Substitutions in a minibinder against a peptidase S26 domain

The target is a peptidase S26 domain-containing protein from an Actinomycetes bacterium: MYVRLHCVRLFSTVNVEGPSMAPTFIPGDQLYVRWFSRKGAKASALAVNSIVILERDEQPGVFYIKRITQIAAEGIWVKSDNPKGTDSTTWGWLPPHAVKAKYLFRTKKAPRD

The starting binder has 88 residues: QNASDYSPEEKEEIVREILIRNYEYLVKFIAKNPDDVPVEDAAEAIKREADEILEEYLESQDDEYFEDLLEADEAVKKAAEELDKQDV

This is the structural model for those sequences.
Amino acid sequence: MYVRLHCVRLFSTVNVEGPSMAPTFIPGDQLYVRWFSRKGAKASALAVNSIVILERDEQPGVFYIKRITQIAAEGIWVKSDNPKGTDSTTWGWLPPHAVKAKYLFRTKKAPRD
Amino acid sequence: QNASDYSPEEKEEIVREILIRNYEYLVKFIAKNPDDVPVEDAAEAIKREADEILEEYLESQDDEYFEDLLEADEAVKKAAEELDKQDV
């Protein structure tokens, strides 16, 4: 099965690969997500404190997992749960269409230490 | 098939059928692959999202989104066929 660069599935699993959402998610966790249309989300479909999958216009094909902390006329403000993660403190406001999916639940919890 | 082949009423019915088919497949898939969440909790979340997808479609009646839903439906039909082969 091939996953196209444009979202053609409504739901899928994704694997957490980086530390930026620690301790909420760690590498090896597997998450279940709902994908928005290929145009991305509208602001009205987004909520503060939700965890989302982002693709920035500046880096097509690169996906990030972040938490929405603010929604305003300027767009959305996102934060890593790990204080050392890269997020809107570096990127600034993101357009709502950068949101490609939202987190629903975890299907696999990697061992913690 | 293109969005222009269907009336608005036909498109709504098709989207509802797509979402039902997606839901049935996903619940079956989750039941076979659970680890961290009860199947009933996952099913409830999926149903809530399917209802949101329907509302988004009906509010916009965006033909490009309709065509994306048709493409996703073809992917689900293929995935469901593969899942049924594994039951044998």
């Amino acid at each position: 099965m091939y996953v196209r660069l444009h979202c053609v599935r409504l739901f899928s699993t994704v694997n957490v690969e980086g530390p930026s959402m620690a301790p909420t998610f760690i590498p090896g966790d597997q998450l279940y997500v709902r994908w928005f249309s290929r145009k991305g989300a509208k602001a009205s479909a987004l909520a503060v404190n939700s965890i989302v999958i982002l693709e920035r216009d500046e880096q097509p094909g690169v996906f990030y997992i972040k938490r929405i902390t603010q929604i305003a006329a300027e767009g959305i403000w996102v934060k890593s749960d790990n204080p050392k993660g890269t997020d809107s403190t570096t990127w600034g406001w993101l357009p709502p269409h950068a949101v490609k999916a939202k987190y629903l639940f975890r299907t696999k919890k990697a061992p913690r230490d | 098939q293109n969005a222009s082949d269907y009336s608005p009423e036909e498109k709504e019915e098709i989207v509802r059928e797509i979402l039902i088919r997606n839901y049935e497949y996903l619940v079956k898939f989750i039941a076979k692959n659970p680890d961290d969440v009860p199947v009933e909790d996952a099913a409830e979340a999926i149903k809530r999202e399917a209802d949101e997808i329907l509302e988004e479609y009906l509010e916009s009646q965006d033909d490009e989104y309709f065509e994306d839903l048709l493409e996703a439906d073809e992917a689900v039909k293929k995935a469901a066929e593969e899942l049924d082969k594994q039951d044998v």

The site centers on the target's strands, which present aromatic F11, Y32 and F105 alongside basic R34, K102 and R106. Target loops add L10, S37, R38 and K39. The binder meets this surface with three helices and their connecting loops. All structures and binding changes here are computed from a model, not measured. Each round is compared with the template, the best design up to that point.

Round 1 tries E49→K, and the variant seems, in the model, to bind far less strongly than the template. From helix 2, E49 forms salt bridges with target R34 and K102 and rests against target F11 and L104. The lysine variant cannot be placed reliably, so its contacts are unknown, but repulsion from those basic residues is a likely cause. E49 stays.

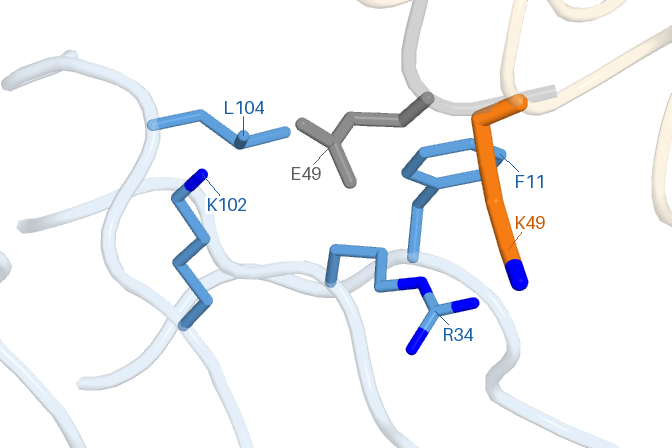
E49→K, with the old side chain in gray, the new one in orange, and target F11, R34, K102 and L104 in blue. Throughout, dashed lines are the polar contacts of just the one model drawn; the text goes by what most predictions agree on, which may be fewer bonds.

In round 2, the predicted affinity with E52→V roughly equals the template's. E52 also pairs with target R34 and K102, whereas valine only grazes R34. These salt bridges appear dispensable, perhaps because E49 already engages both partners. The template is unchanged.

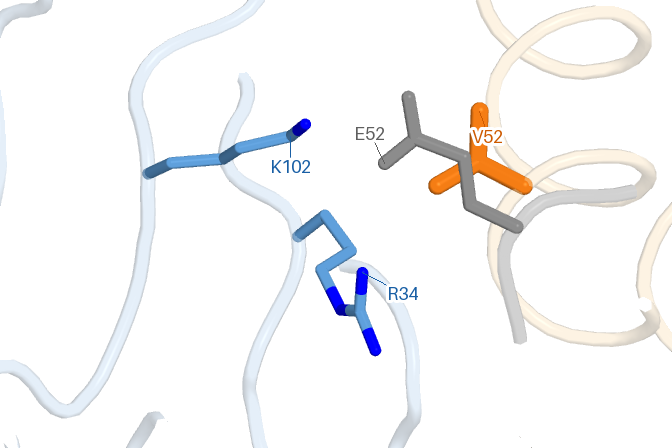
E52→V beside target R34 and K102.

Incorporating I53→Q in round 3 is predicted to reduce affinity. Both side chains lie against target F11 and R34, but polar glutamine is probably a poorer partner for an aromatic ring. Elsewhere, binder A45 loses target F105, and binder E64 loses its salt bridges to target R38 and K39. Helix 2 keeps its isoleucine.

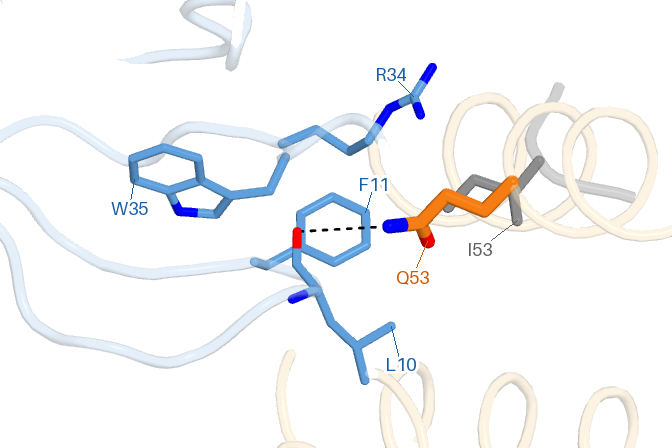
I53→Q with target L10, F11, R34 and W35.

Round 4 sets L26→N against the template, and predicted binding is far better. Leucine, in helix 1, touches target F11. Asparagine keeps that contact and also reaches target Y32, forming a hydrogen bond, while binder F29 settles against the same tyrosine. The gain plausibly comes from giving Y32 a polar partner, which leucine cannot be. This variant becomes the template.

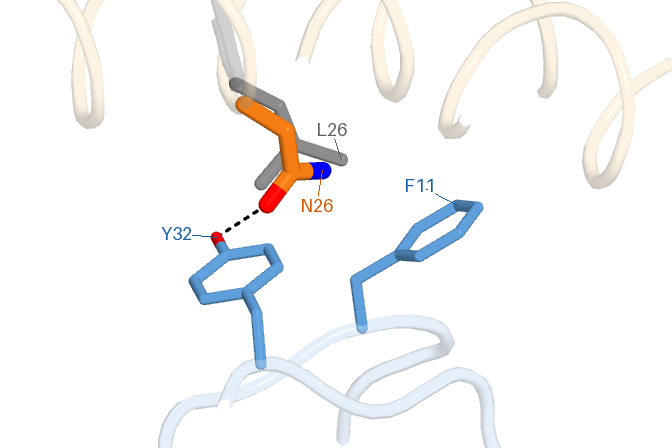
L26→N with target F11 and Y32.

Round 5 repeats E49→K on the new template; modelled binding is greatly diminished. Once again, a glutamate bridging target R34 and K102 gives way to a lysine, and no dependable bound arrangement emerges. The improvement in helix 1 apparently cannot offset this charge reversal, and E49 remains.

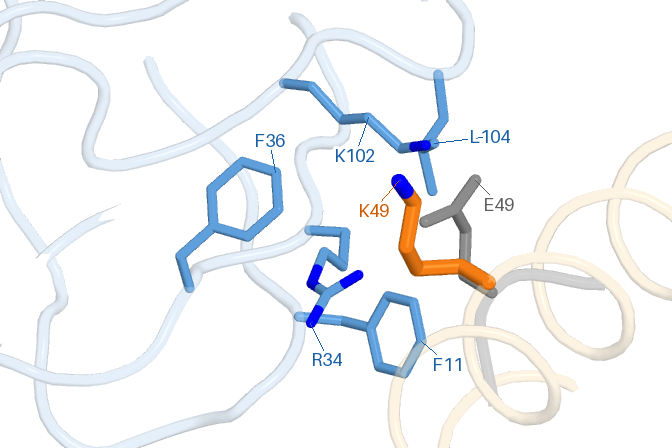
E49→K, overlaid on the earlier design's pose, with target F11, R34, F36, K102 and L104.

In round 6, E64→M is expected to leave the complex about as stable as before. E64, in helix 3, forms a salt bridge with target K39, while methionine finds no lasting partner. Charge pairs often contribute little when water competes for them, which may apply here. The substitution is not kept.

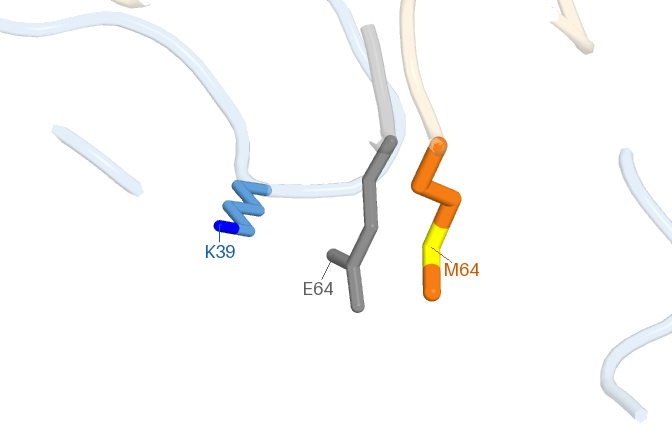
E64→M near target K39.

Round 7 tries N22→K, which appears in the prediction to bind much less strongly than the template. In helix 1, N22 rests on target L10. Lysine keeps L10, adds target F11 and donates a hydrogen bond to the backbone of target R9. These added contacts do not explain the loss, though placing a positive charge against nonpolar residues on a basic surface may be costly. N22 stays.

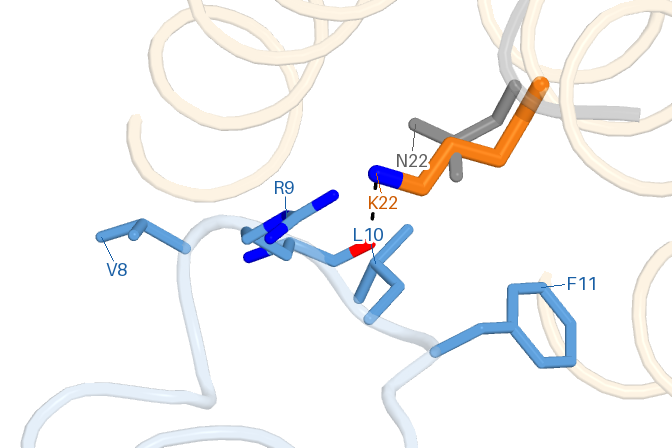
N22→K with target V8, R9, L10 and F11.

In round 8, the computed affinity with D36→V about matches the template's. D36, in the loop after helix 1, makes a salt bridge with target R106 and a backbone hydrogen bond with target T107, and touches target K109. Valine instead lies against target T107 and K108. Either the new packing compensates or the old bonds contribute little. The template keeps D36.

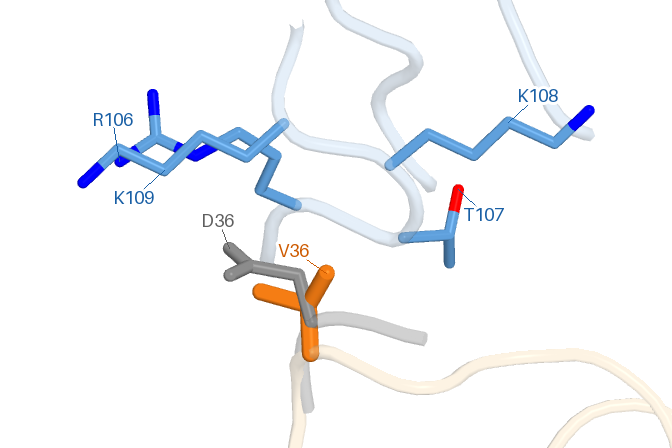
D36→V along target R106, T107, K108 and K109.

Incorporating D68→E in round 9 is predicted to boost affinity. The aspartate, in helix 3, forms a salt bridge with target R38. Glutamate still touches R38, but now hydrogen bonds to its backbone and to target S37. Since the charge is the same, the extra methylene probably helps by bringing the carboxylate within reach of this loop's donors. E68 joins N26 in the template.

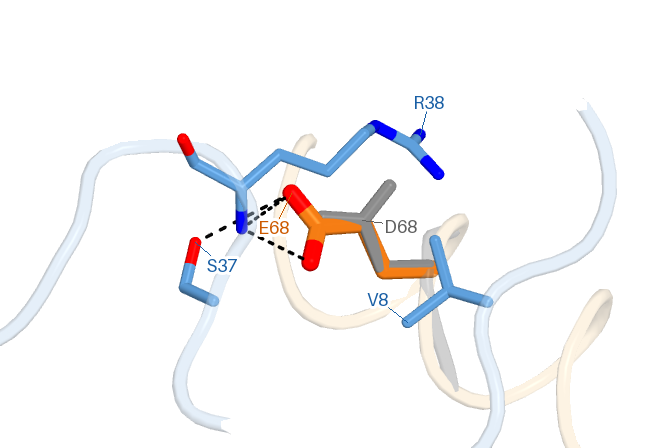
D68→E with target V8, S37 and R38.

Round 10 compares D36→Q with the template and predicts roughly equivalent binding. Glutamine stays against target T107, K108 and K109, but gives up the salt bridge to target R106 and the backbone bond to T107. Together with the valine result, this suggests that position 36 does not need a charge. D36 is retained.

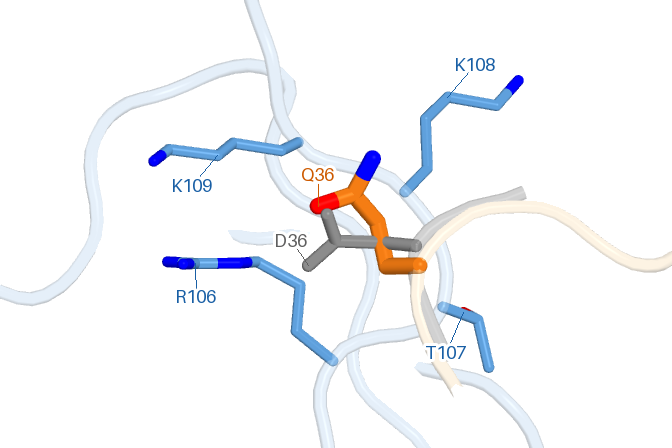
D36→Q beside target R106, T107, K108 and K109.

Round 11 introduces E68→K; predicted binding is diminished. Lysine touches target S37 but loses the hydrogen bonds to S37 and the backbone of target R38. Its amino group cannot accept hydrogen bonds as a carboxylate does, and R38 may repel it. A new bond from binder Y65 to target R34 apparently does not make up the difference, so E68 stays.

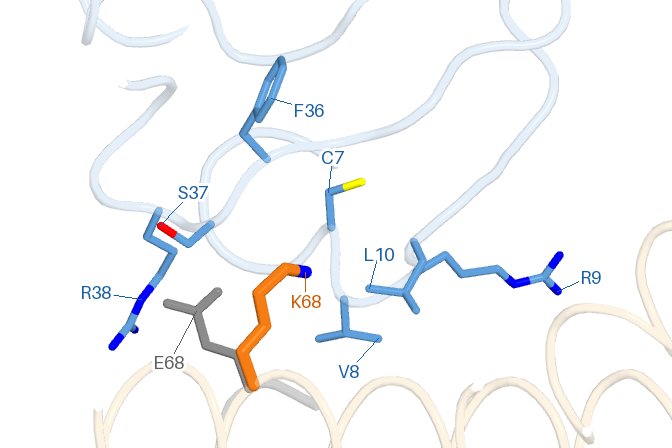
E68→K with target residues including V8, L10, F36, S37 and R38.

In round 12, E71→L is expected to leave the strength of the complex essentially unchanged. E71 pairs with target R38 from helix 3, whereas leucine only brushes target V8. With binder E68 already holding that loop, the extra salt bridge may be redundant. Leucine is not carried forward.

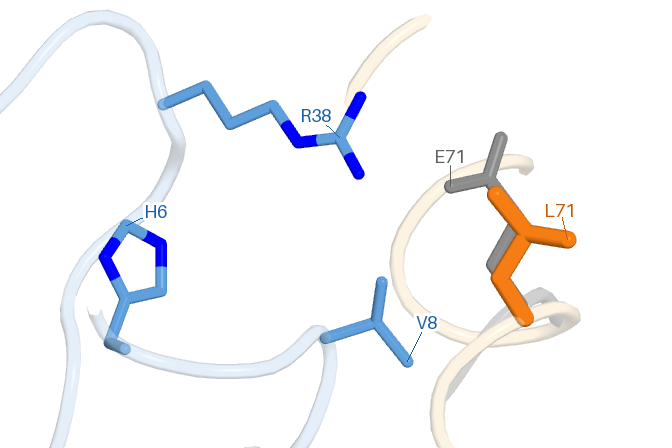
E71→L near target H6, V8 and R38.

Round 13 tries I30→L, and the modelled variant seems to bind about as strongly as the template. Both isomers reach from helix 1 to target Y32 and F105, suggesting that these rings accept either branching pattern in a nonpolar side chain of this size. I30 remains.

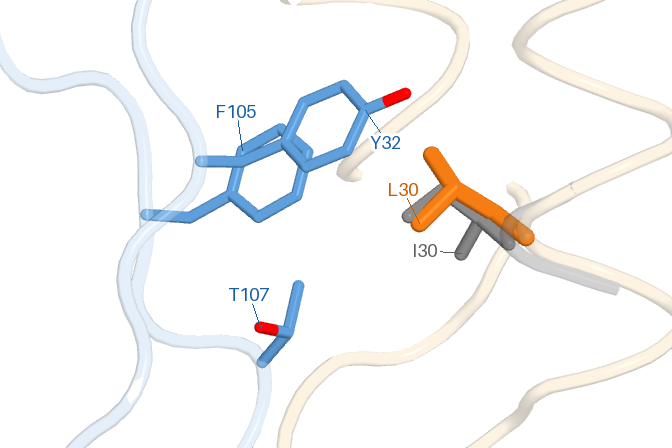
I30→L with target Y32, F105 and T107.

In round 14, the predicted affinity with I46→R trails the template's by a wide margin. I46, in helix 2, sits against target F11 and F105, and arginine leaves both for target Y32. Binder F29 also loses that tyrosine, and binder D36 loses its backbone bond to target T107. A long, charged side chain probably disrupts the hydrophobic center of the interface. I46 stays.

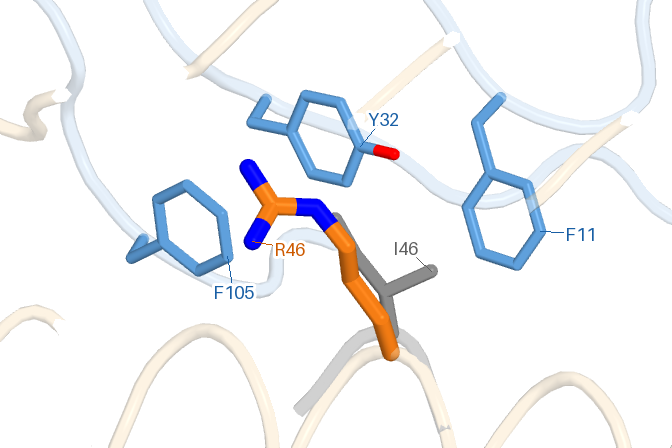
I46→R among target F11, Y32 and F105.

Incorporating V37→E and I53→D together in round 15 is predicted to reduce affinity sharply. Loop position 37 still touches target F105, but now puts a charge against the ring. Position 53 trades its packing against target L10, F11 and R34 for a salt bridge with R34. Either could be costly, and the effects cannot be separated, although round 3 also suggests a nonpolar preference at 53. Neither is kept.

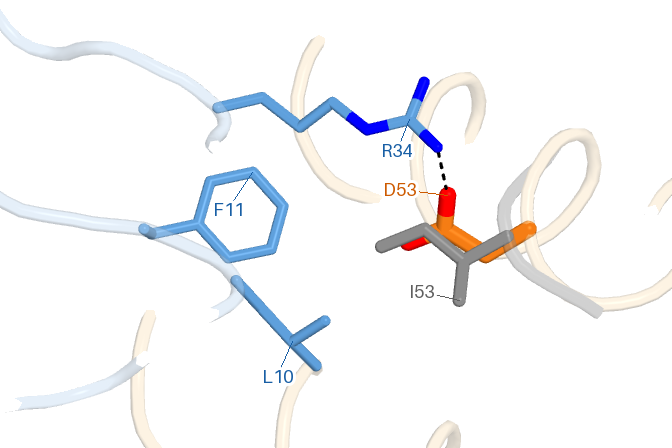
I53→D with target L10, F11 and R34.

Round 16 weighs P34→A and A50→L together against the template, and predicted binding is better. In the binder's loop, proline has no stable target contact, whereas alanine touches target T107, and neighboring D35 gains a backbone hydrogen bond to that threonine. In helix 2, leucine rests against target F11, which alanine scarcely reaches, although binder I53 loses that ring. A freer loop, fuller packing or both could explain the gain. Both substitutions are kept.

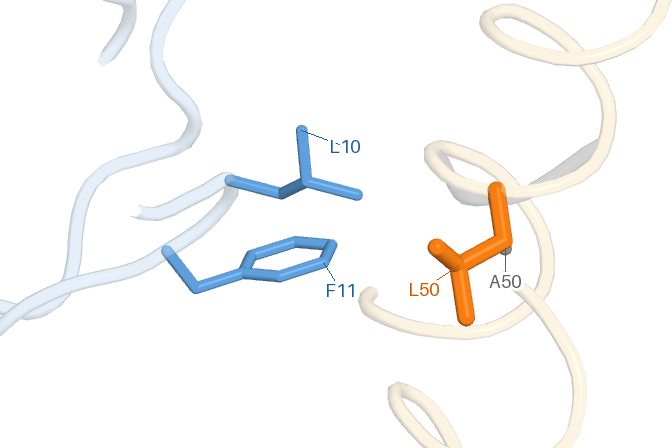
A50→L beside target L10 and F11.

The best design carries L26→N, P34→A, A50→L and D68→E, and is predicted to bind far better than the start, with a confidently modelled interface: QNASDYSPEEKEEIVREILIRNYEYNVKFIAKNADDVPVEDAAEAIKRELDEILEEYLESQDDEYFEELLEADEAVKKAAEELDKQDV

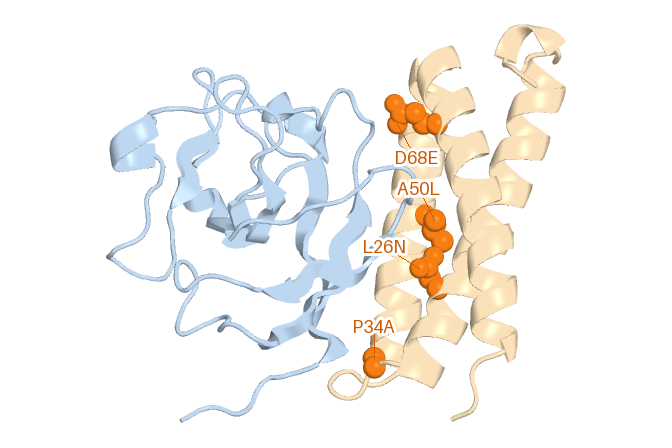
The final complex, with the target in pale blue, the binder in pale orange and the side chains that differ from the start as orange spheres.

The predictions favor a binder that covers target L10, F11 and F105 with nonpolar side chains, notably I46 and I53, supported by V37 and by isoleucine or leucine at 30. L50 and A34 are favored as a pair. Around this center, they favor well-placed polar groups: E49 bridging target R34 and K102, N26 bonding to target Y32, and E68 reaching target S37 and R38. The binder's acids at 36, 52, 64 and 71 each tolerate the uncharged replacements tried, so a salt bridge alone does not mark an important position. The predictions argue against positive charge at binder positions 22, 46, 49 and 68, and against trading nonpolar packing at 53 for a polar side chain.